Designing a minibinder against Vairimorpha POP5

The target is POP5 from Vairimorpha, a protein subunit of the RNA-processing enzymes ribonuclease P and MRP.

Target sequence: MTVRKYRYISFSYSLLEGKNVSLENSIISIIRDKVNENFGEHVLYRLQNLALLEYLHENNIFVIRVDRDICKFILFSLVSVGQINGMKVNFKILFVSGIYKKLLKRLRDSISKPENKNIC

The starting design is a 91-residue minibinder: DEEEEFSEEEEERQEYINKLFKEAARKAREKAKEKGMKNEEEYLEEFLKILKEMLKEEEGPYGPYAEEVLEEIMPGGSSEDDDDELLEDED

In silico complex, binder last:
């Protein structure tokens, strides 16, 4: 029996040209490519447990899971991304937690809904 | 008429945190270049050190949030409060 320690990172993205492009199918590759660019293939192999856990497409928010000891590589790489395939992008780190439910609760509590959408 | 937005308070917090992270990353790259560092983990230790120093110098309303993020990413963070995931043997 092996215990694995994770970190959960929520972050949002904005495309500066106002394009409505979903990054859901590419975000893991984008992260892996940036880590490889910054740190090389040696670090890249340590990303085997990098996983996309949530995508809130209305908010352009991702939640990913990473091994605890590589969390810093991911954060550094995320804030270093300026372009994706020539499209200018801005990633913003929202929350980081070792407890997934805690991160999700914070994320849900921080997102405002349109005022009184209590009908239908 | 914006739907699914963070509150203004949350957006200010996010901007503050993102600004600190970006600035710390920029400074870490500059220092690595100055000292000829080629070790990837030395980059990251400088990044975390700089970020920590920036947080200590900042007493704005968002400092505690940034400090919490920093504590989650530092080596030796509170492992007793982590979600532990037991790995099942798959062979």
């Amino acid at each position: 029996m092996t215990v694995r320690k994770y970190r959960y990172i929520s972050f949002s993205y904005s495309l500066l040209e106002g394009k409505n492009v979903s990054l859901e199918n590419s975000i893991i590759s984008i992260i892996r490519d940036k880590v490889n660019e910054n740190f090389g293939e040696h670090v890249l192999y340590r990303l085997q447990n990098l996983a996309l856990l949530e995508y809130l497409h209305e908010n352009n928010i991702f939640v990913i899971r990473v091994d605890r000891d590589i969390c810093k590589f991911i954060l550094f790489s995320l804030v270093s991304v300026g372009q994706i395939n020539g499209m200018k992008v801005n990633f913003k780190i929202l929350f980081v937690s070792g407890i997934y439910k805690k991160l999700l609760k914070r994320l849900r509590d921080s997102i405002s809904k349109p005022e009184n959408k209590n009908i239908c | 008429d914006e739907e699914e937005e963070f509150s203004e308070e949350e957006e200010e917090r996010q901007e503050y945190i993102n600004k600190l992270f970006k600035e710390a990353a920029r400074k870490a790259r500059e220092k690595a270049k100055e000292k000829g560092m080629k070790n990837e983990e030395e980059y990251l230790e400088e990044f975390l050190k700089i970020l920590k120093e920036m947080l200590k110098e900042e007493e704005g309303p968002y400092g505690p949030y940034a400090e919490e993020v920093l504590e989650e990413i530092m080596p030796g963070g509170s492992s007793e409060d982590d979600d532990d995931e037991l790995l099942e043997d798959e062979d």

The site on POP5 includes a hydrophobic helical patch around Phe39, Leu75 and Phe76, a strand carrying Leu94 and Val96, and an N-terminal strand with basic residues such as Lys5 and Arg7. The binder meets it with three helices and an acidic tail, part of which pairs with that N-terminal strand. All structures and binding outcomes here come from computation rather than measurement.

Every replacement is in the binder, and each design is built on and compared with the best design so far.

Q: What does Asp81→Trp do in the loop before the binder's strand?

A: Predicted affinity stays about level. Asp81 only grazes target Ile99, and the much larger tryptophan finds no lasting contact. The starting design stays.

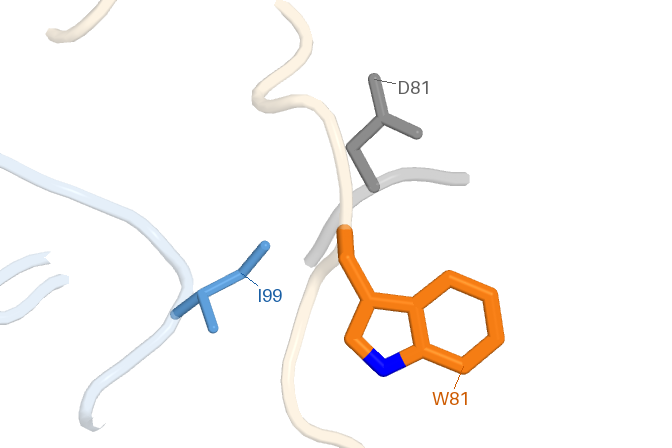
Asp81→Trp beside target Ile99, with the old side chain gray, the new one orange and the target's residues blue. Each close-up shows one of several predicted models, with close polar atoms joined by dashes; the description keeps to bonds found in a majority of the models.

Q: What about Ala25→Gly + Asp82→Phe, in the first helix and the tail loop?

A: The pair is predicted to diminish binding and is dropped. Ala25 rests against target Phe76, while Asp82 forms salt bridges with target Arg7 and Arg68. The variant has no reliable modelled placement. Either a helix-loosening glycine or the lost negative charge could be responsible.

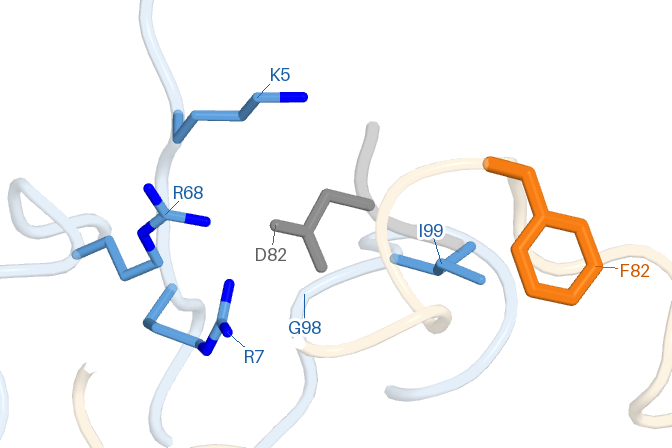
Asp82→Phe overlaid on the earlier pose, near target Lys5, Arg7 and Arg68.

Q: How does Glu41→Lys, a charge reversal in the second helix, fare?

A: The modelled interaction is essentially unchanged, so Glu41 stays. Its salt bridge to target Arg46 appears dispensable, since lysine gives it up without finding another partner.

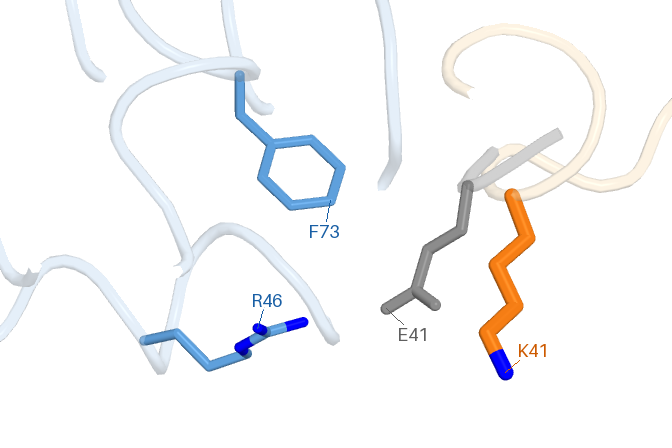
Glu41→Lys near target Arg46 and Phe73.

Q: And Glu41→Val at the same position?

A: Predicted affinity again holds steady. Valine makes no stable contact in place of the salt bridge, and binder Arg29 and Leu44 lose their packing against target Phe76. The replacement is not kept.

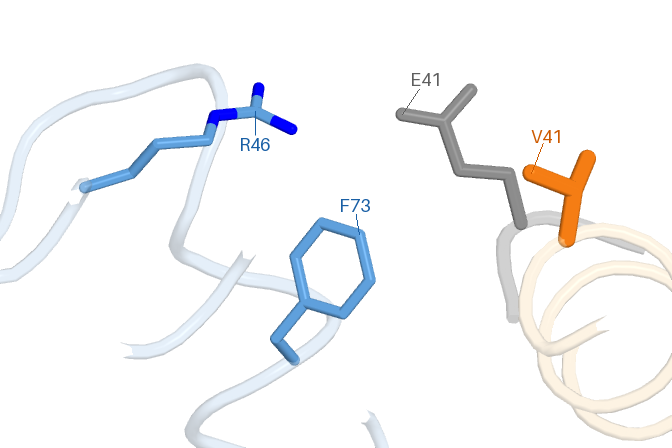
Glu41→Val near target Arg46 and Phe73.

Q: What happens with Asp82→Glu in the tail loop?

A: Little change in affinity is expected, and Asp82 remains. The longer acid keeps the salt bridge to target Arg68 and trades target Arg7 for Lys5, suggesting that this basic cluster accepts either carboxylate.

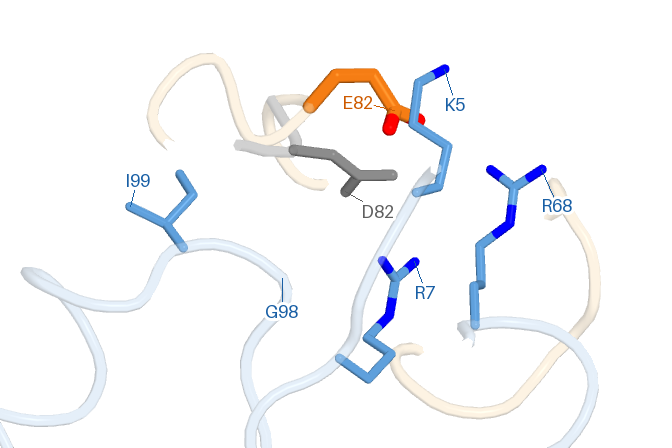
Asp82→Glu among target Lys5, Arg7 and Arg68.

Q: What does Ala25→Lys do in the first helix?

A: Predicted affinity falls, and the design is set aside. The binder can no longer be placed with confidence. A long, charged side chain plausibly fits poorly where alanine lies against the ring of target Phe76.

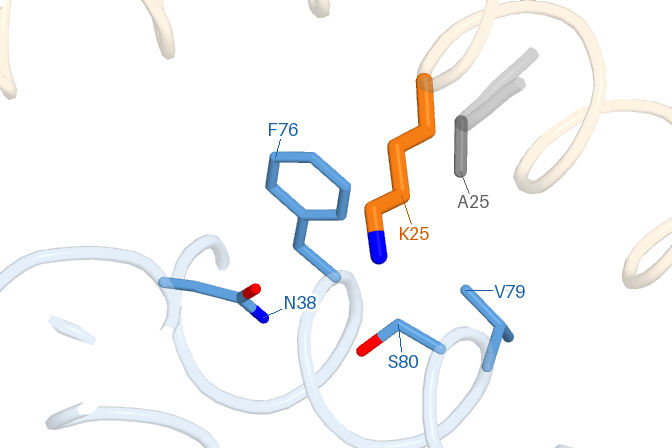
Ala25→Lys near target Phe76, Val79 and Ser80.

Q: How does Phe47→Trp in the second helix turn out?

A: It is expected to enhance affinity and is carried forward. Phenylalanine touches target Phe76, whereas the larger indole reaches Leu75 as well. Wider hydrophobic coverage seems to outweigh losses elsewhere, including the hydrogen bond from binder Arg29 to target Ser80.

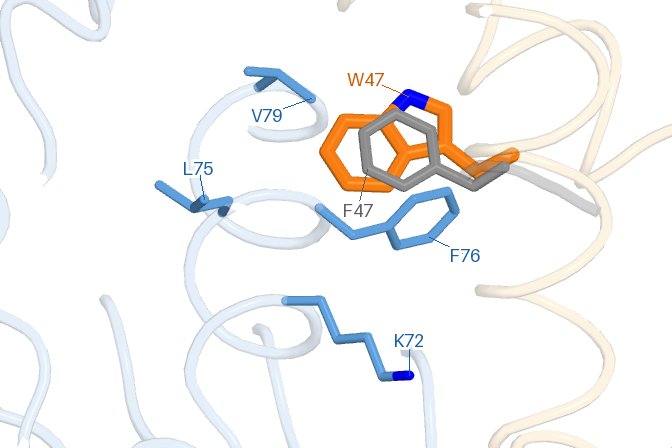
Phe47→Trp beside target Leu75 and Phe76.

Q: What comes of Glu57→Ala, in the loop after the second helix?

A: Modelled binding is much the same. Neither side chain engages the target steadily, which probably explains the indifference. Glu57 stays.

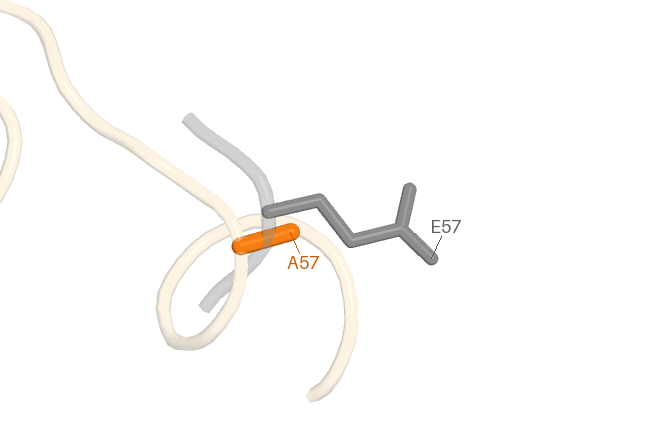
Glu57→Ala, with no target residue close enough to show.

Q: What about Phe6→Ala + Leu44→Tyr, in the N-terminal loop and second helix?

A: The modelled interaction gets weaker, and both are discarded. Phe6 nestles against target Ile61, Ser110 and Ile111, and Leu44 against target Phe39, Lys72, Phe73 and Phe76. Both packing sites change at once and the resulting pose is uncertain, so neither replacement can be singled out.

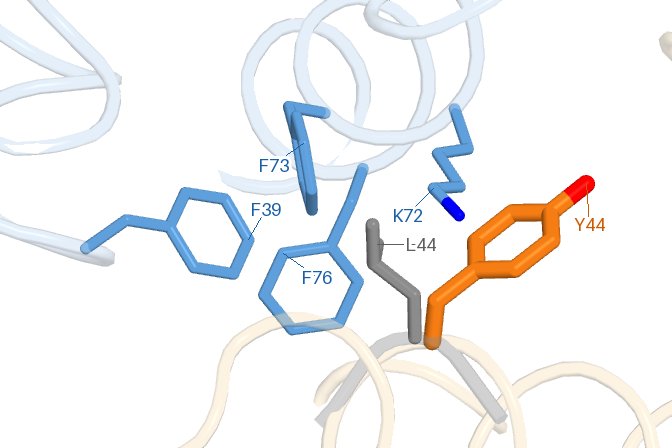
Leu44→Tyr near target Phe39, Lys72, Phe73 and Phe76.

Q: What does Glu88→Gln do, just past the binder's strand?

A: It leaves predicted affinity about where it was and is not retained. Glu88 has no steady partner, while Gln88 makes a backbone hydrogen bond to target Lys101. Binder Asp83 also gains a salt bridge to target Lys5. Such polar contacts may only repay the cost of displacing water.

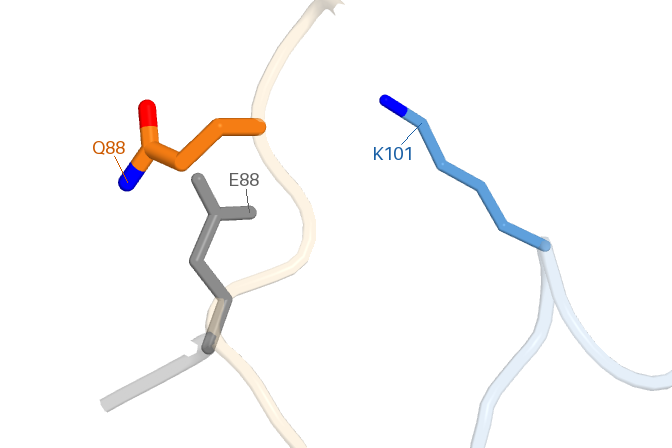
Glu88→Gln near target Lys101, with the old binder overlaid on the new pose.

Q: How does Pro75→Tyr fare, in the loop after the third helix?

A: No clear change in binding is predicted, so proline stays. It only brushes target Arg68 and Lys72, whereas tyrosine lies against Lys72 and hydrogen-bonds to it. The pose shifts, and binder Glu72 gains a salt bridge to target Arg106. These added contacts don't explain the flat outcome.

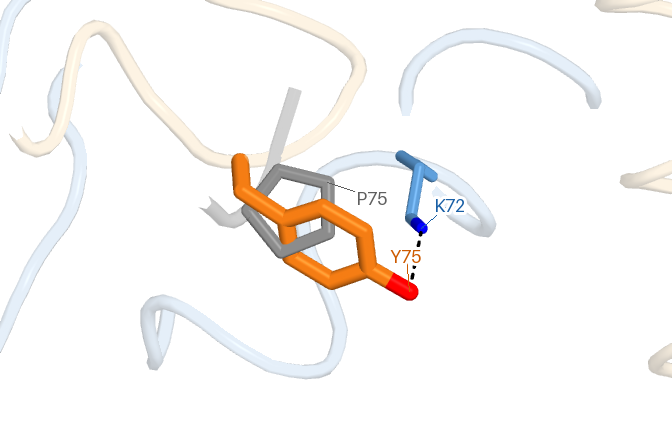
Pro75→Tyr beside target Lys72.

Q: What follows from Ala25→Val + Asp84→Ile, in the first helix and the strand?

A: Predicted affinity rises, and both join the best design so far. Val25 keeps alanine's contact with target Phe76. Asp84 has no steady contact at this stage, while isoleucine, a good strand former, packs against target Val3. Binder Val69 also regains contact with target Val96. Modest hydrophobic additions may suit both positions, but their effects cannot be separated.

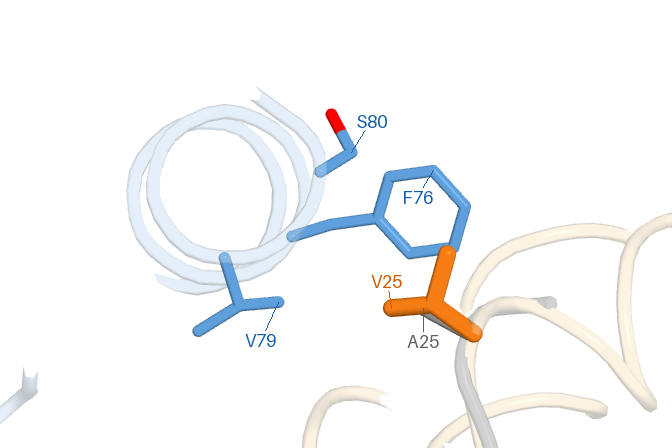
Ala25→Val near target Phe76, Val79 and Ser80.

Q: And Arg13→Tyr + Ile84→Trp, in that same helix and strand?

A: This pair is expected to reduce affinity sharply and is rejected. Arg13 skims target Leu94 and Phe95, and tyrosine makes no lasting contact. Trp84 still touches target Val3, but binder Tyr43 loses target Phe39, and binder Glu4 its hydrogen bond to target Asn59. Either replacement might be disturbing the overall fit.

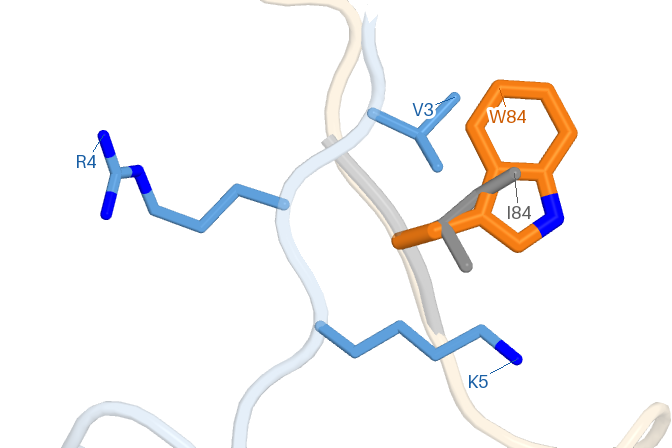
Ile84→Trp beside target Val3, Arg4 and Lys5.

Q: What does Asp82→Arg do in the tail loop?

A: The modelled interaction weakens, so aspartate stays. Arginine forfeits the salt bridge to target Arg7, which binder Asp81 takes over. Binder Asp83 loses its hydrogen bonds to target Gly98 and Tyr100, and binder Ile84 leaves target Val3. Since glutamate is tolerated here, repulsion from the basic cluster is a likely cause.

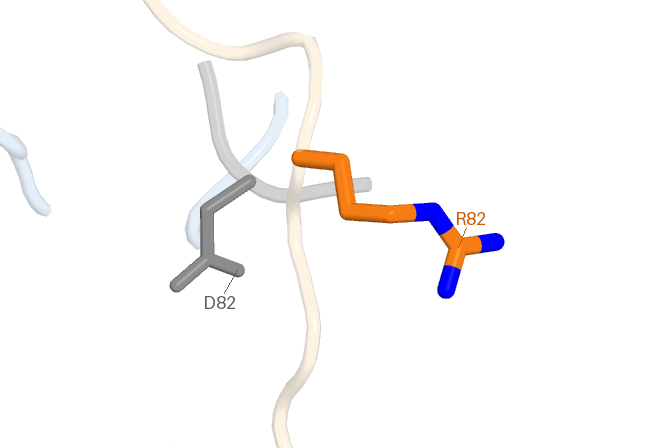
Asp82→Arg with the old binder overlaid on the new pose and no target residue near enough to show.

Q: What about Glu3→Met + Leu44→Tyr, near the N-terminus and in the second helix?

A: Predicted affinity barely moves, and neither is kept. Met3 loses glutamate's glancing contact with target Ile111. Tyr44 retains target Lys72 but none of leucine's aromatic partners. This tolerance hints that Phe6→Ala was the costly half of the earlier pair, although the designs differ elsewhere too.

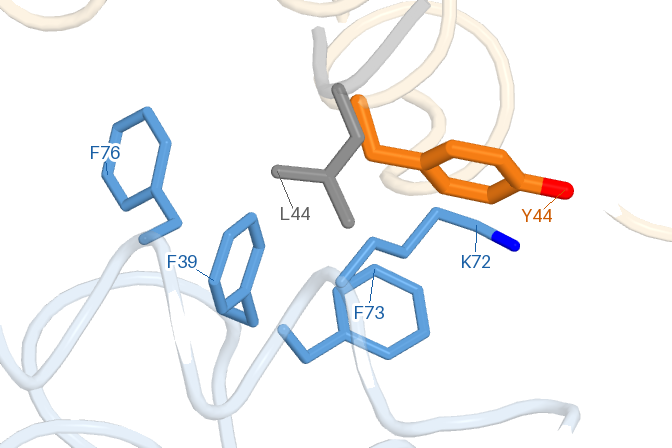
Leu44→Tyr with target Phe39, Lys72, Phe73 and Phe76.

Q: How does Glu72→Met in the third helix turn out?

A: It is predicted to boost binding and is adopted. Glutamate makes a salt bridge to target Arg7, hydrogen-bonds to the Gly98 backbone and lies against Val96 and Ser97. Methionine keeps only the Val96 contact. A nonpolar side chain may be cheaper to bury there, though gains elsewhere could contribute: binder Glu4 pairs with target Lys113, and binder Glu10 meets target Phe95.

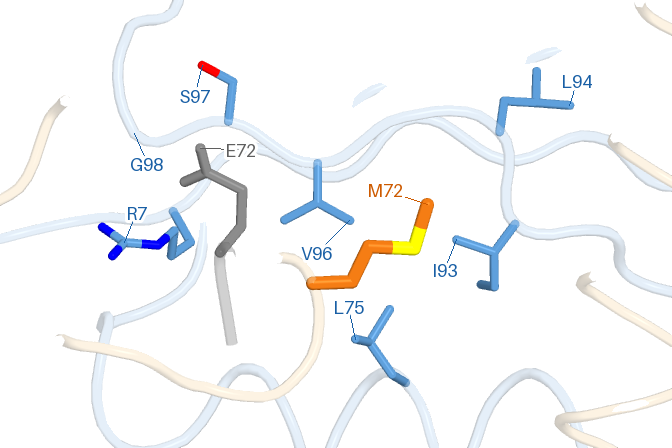
Glu72→Met near target Arg7, Val96, Ser97 and Gly98.

Q: What does Leu44→Met do in the second helix?

A: The modelled interaction gets stronger, and methionine is kept. In the best design so far, Leu44 touches only target Lys72 and Phe73. Met44 also recovers target Phe39 and Phe76, and binder Tyr43 gains contact with the latter. The flexible side chain may settle among these rings more easily than branched leucine or rigid tyrosine.

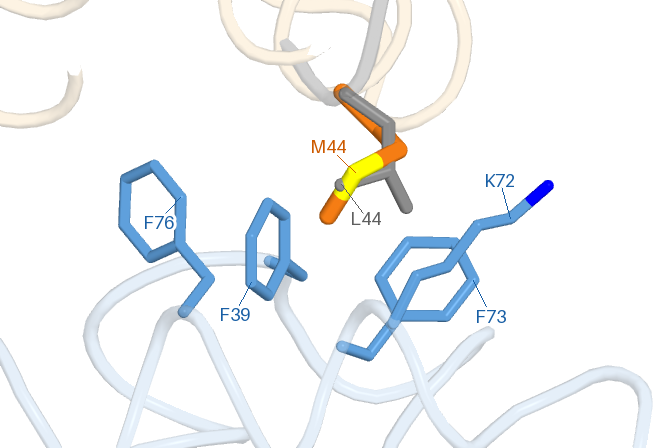
Leu44→Met among target Phe39, Lys72, Phe73 and Phe76.

The best design overall carries Ala25→Val + Leu44→Met + Phe47→Trp + Glu72→Met + Asp84→Ile. Its predicted binding is far stronger than the starting design's, and its interface is modelled with confidence.

Final sequence: DEEEEFSEEEEERQEYINKLFKEAVRKAREKAKEKGMKNEEEYMEEWLKILKEMLKEEEGPYGPYAEEVLEMIMPGGSSEDDDIELLEDED

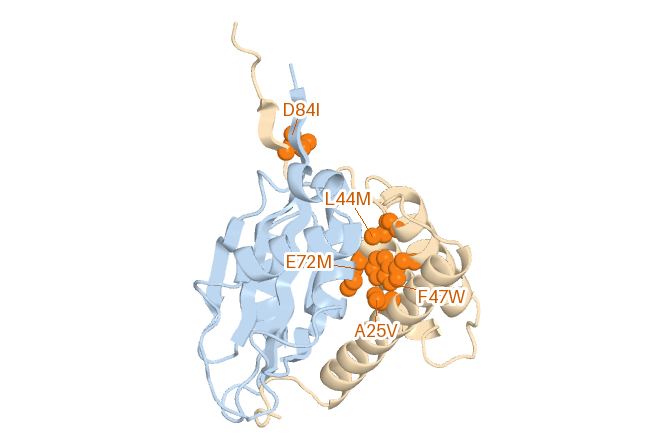
The final complex, with the target pale blue, the binder pale orange and side chains that differ from the start as orange spheres.

The predictions favor a binder that covers POP5's helical patch with nonpolar side chains: tryptophan at binder position 47 over target Leu75 and Phe76, methionine at 44 among the phenylalanines, and a compact alanine or valine at 25. Methionine is also preferred to glutamate at binder position 72, against target Val96, and binder Phe6 is probably worth preserving.

In the tail, they favor an acid at binder position 82, facing target Arg68. Binder Glu85 and Leu87 pair backbones with target Arg4 and Thr2, and isoleucine at 84 appears to suit target Val3, though it arrives only together with Val25.

The binder replacements to avoid are lysine at 25 and arginine at 82, along with the pairs Ala25→Gly + Asp82→Phe, Phe6→Ala + Leu44→Tyr and especially Arg13→Tyr + Ile84→Trp. Those tried at 41, 57, 75, 81 and 88 make little predicted difference, even when they add a hydrogen bond or remove a salt bridge.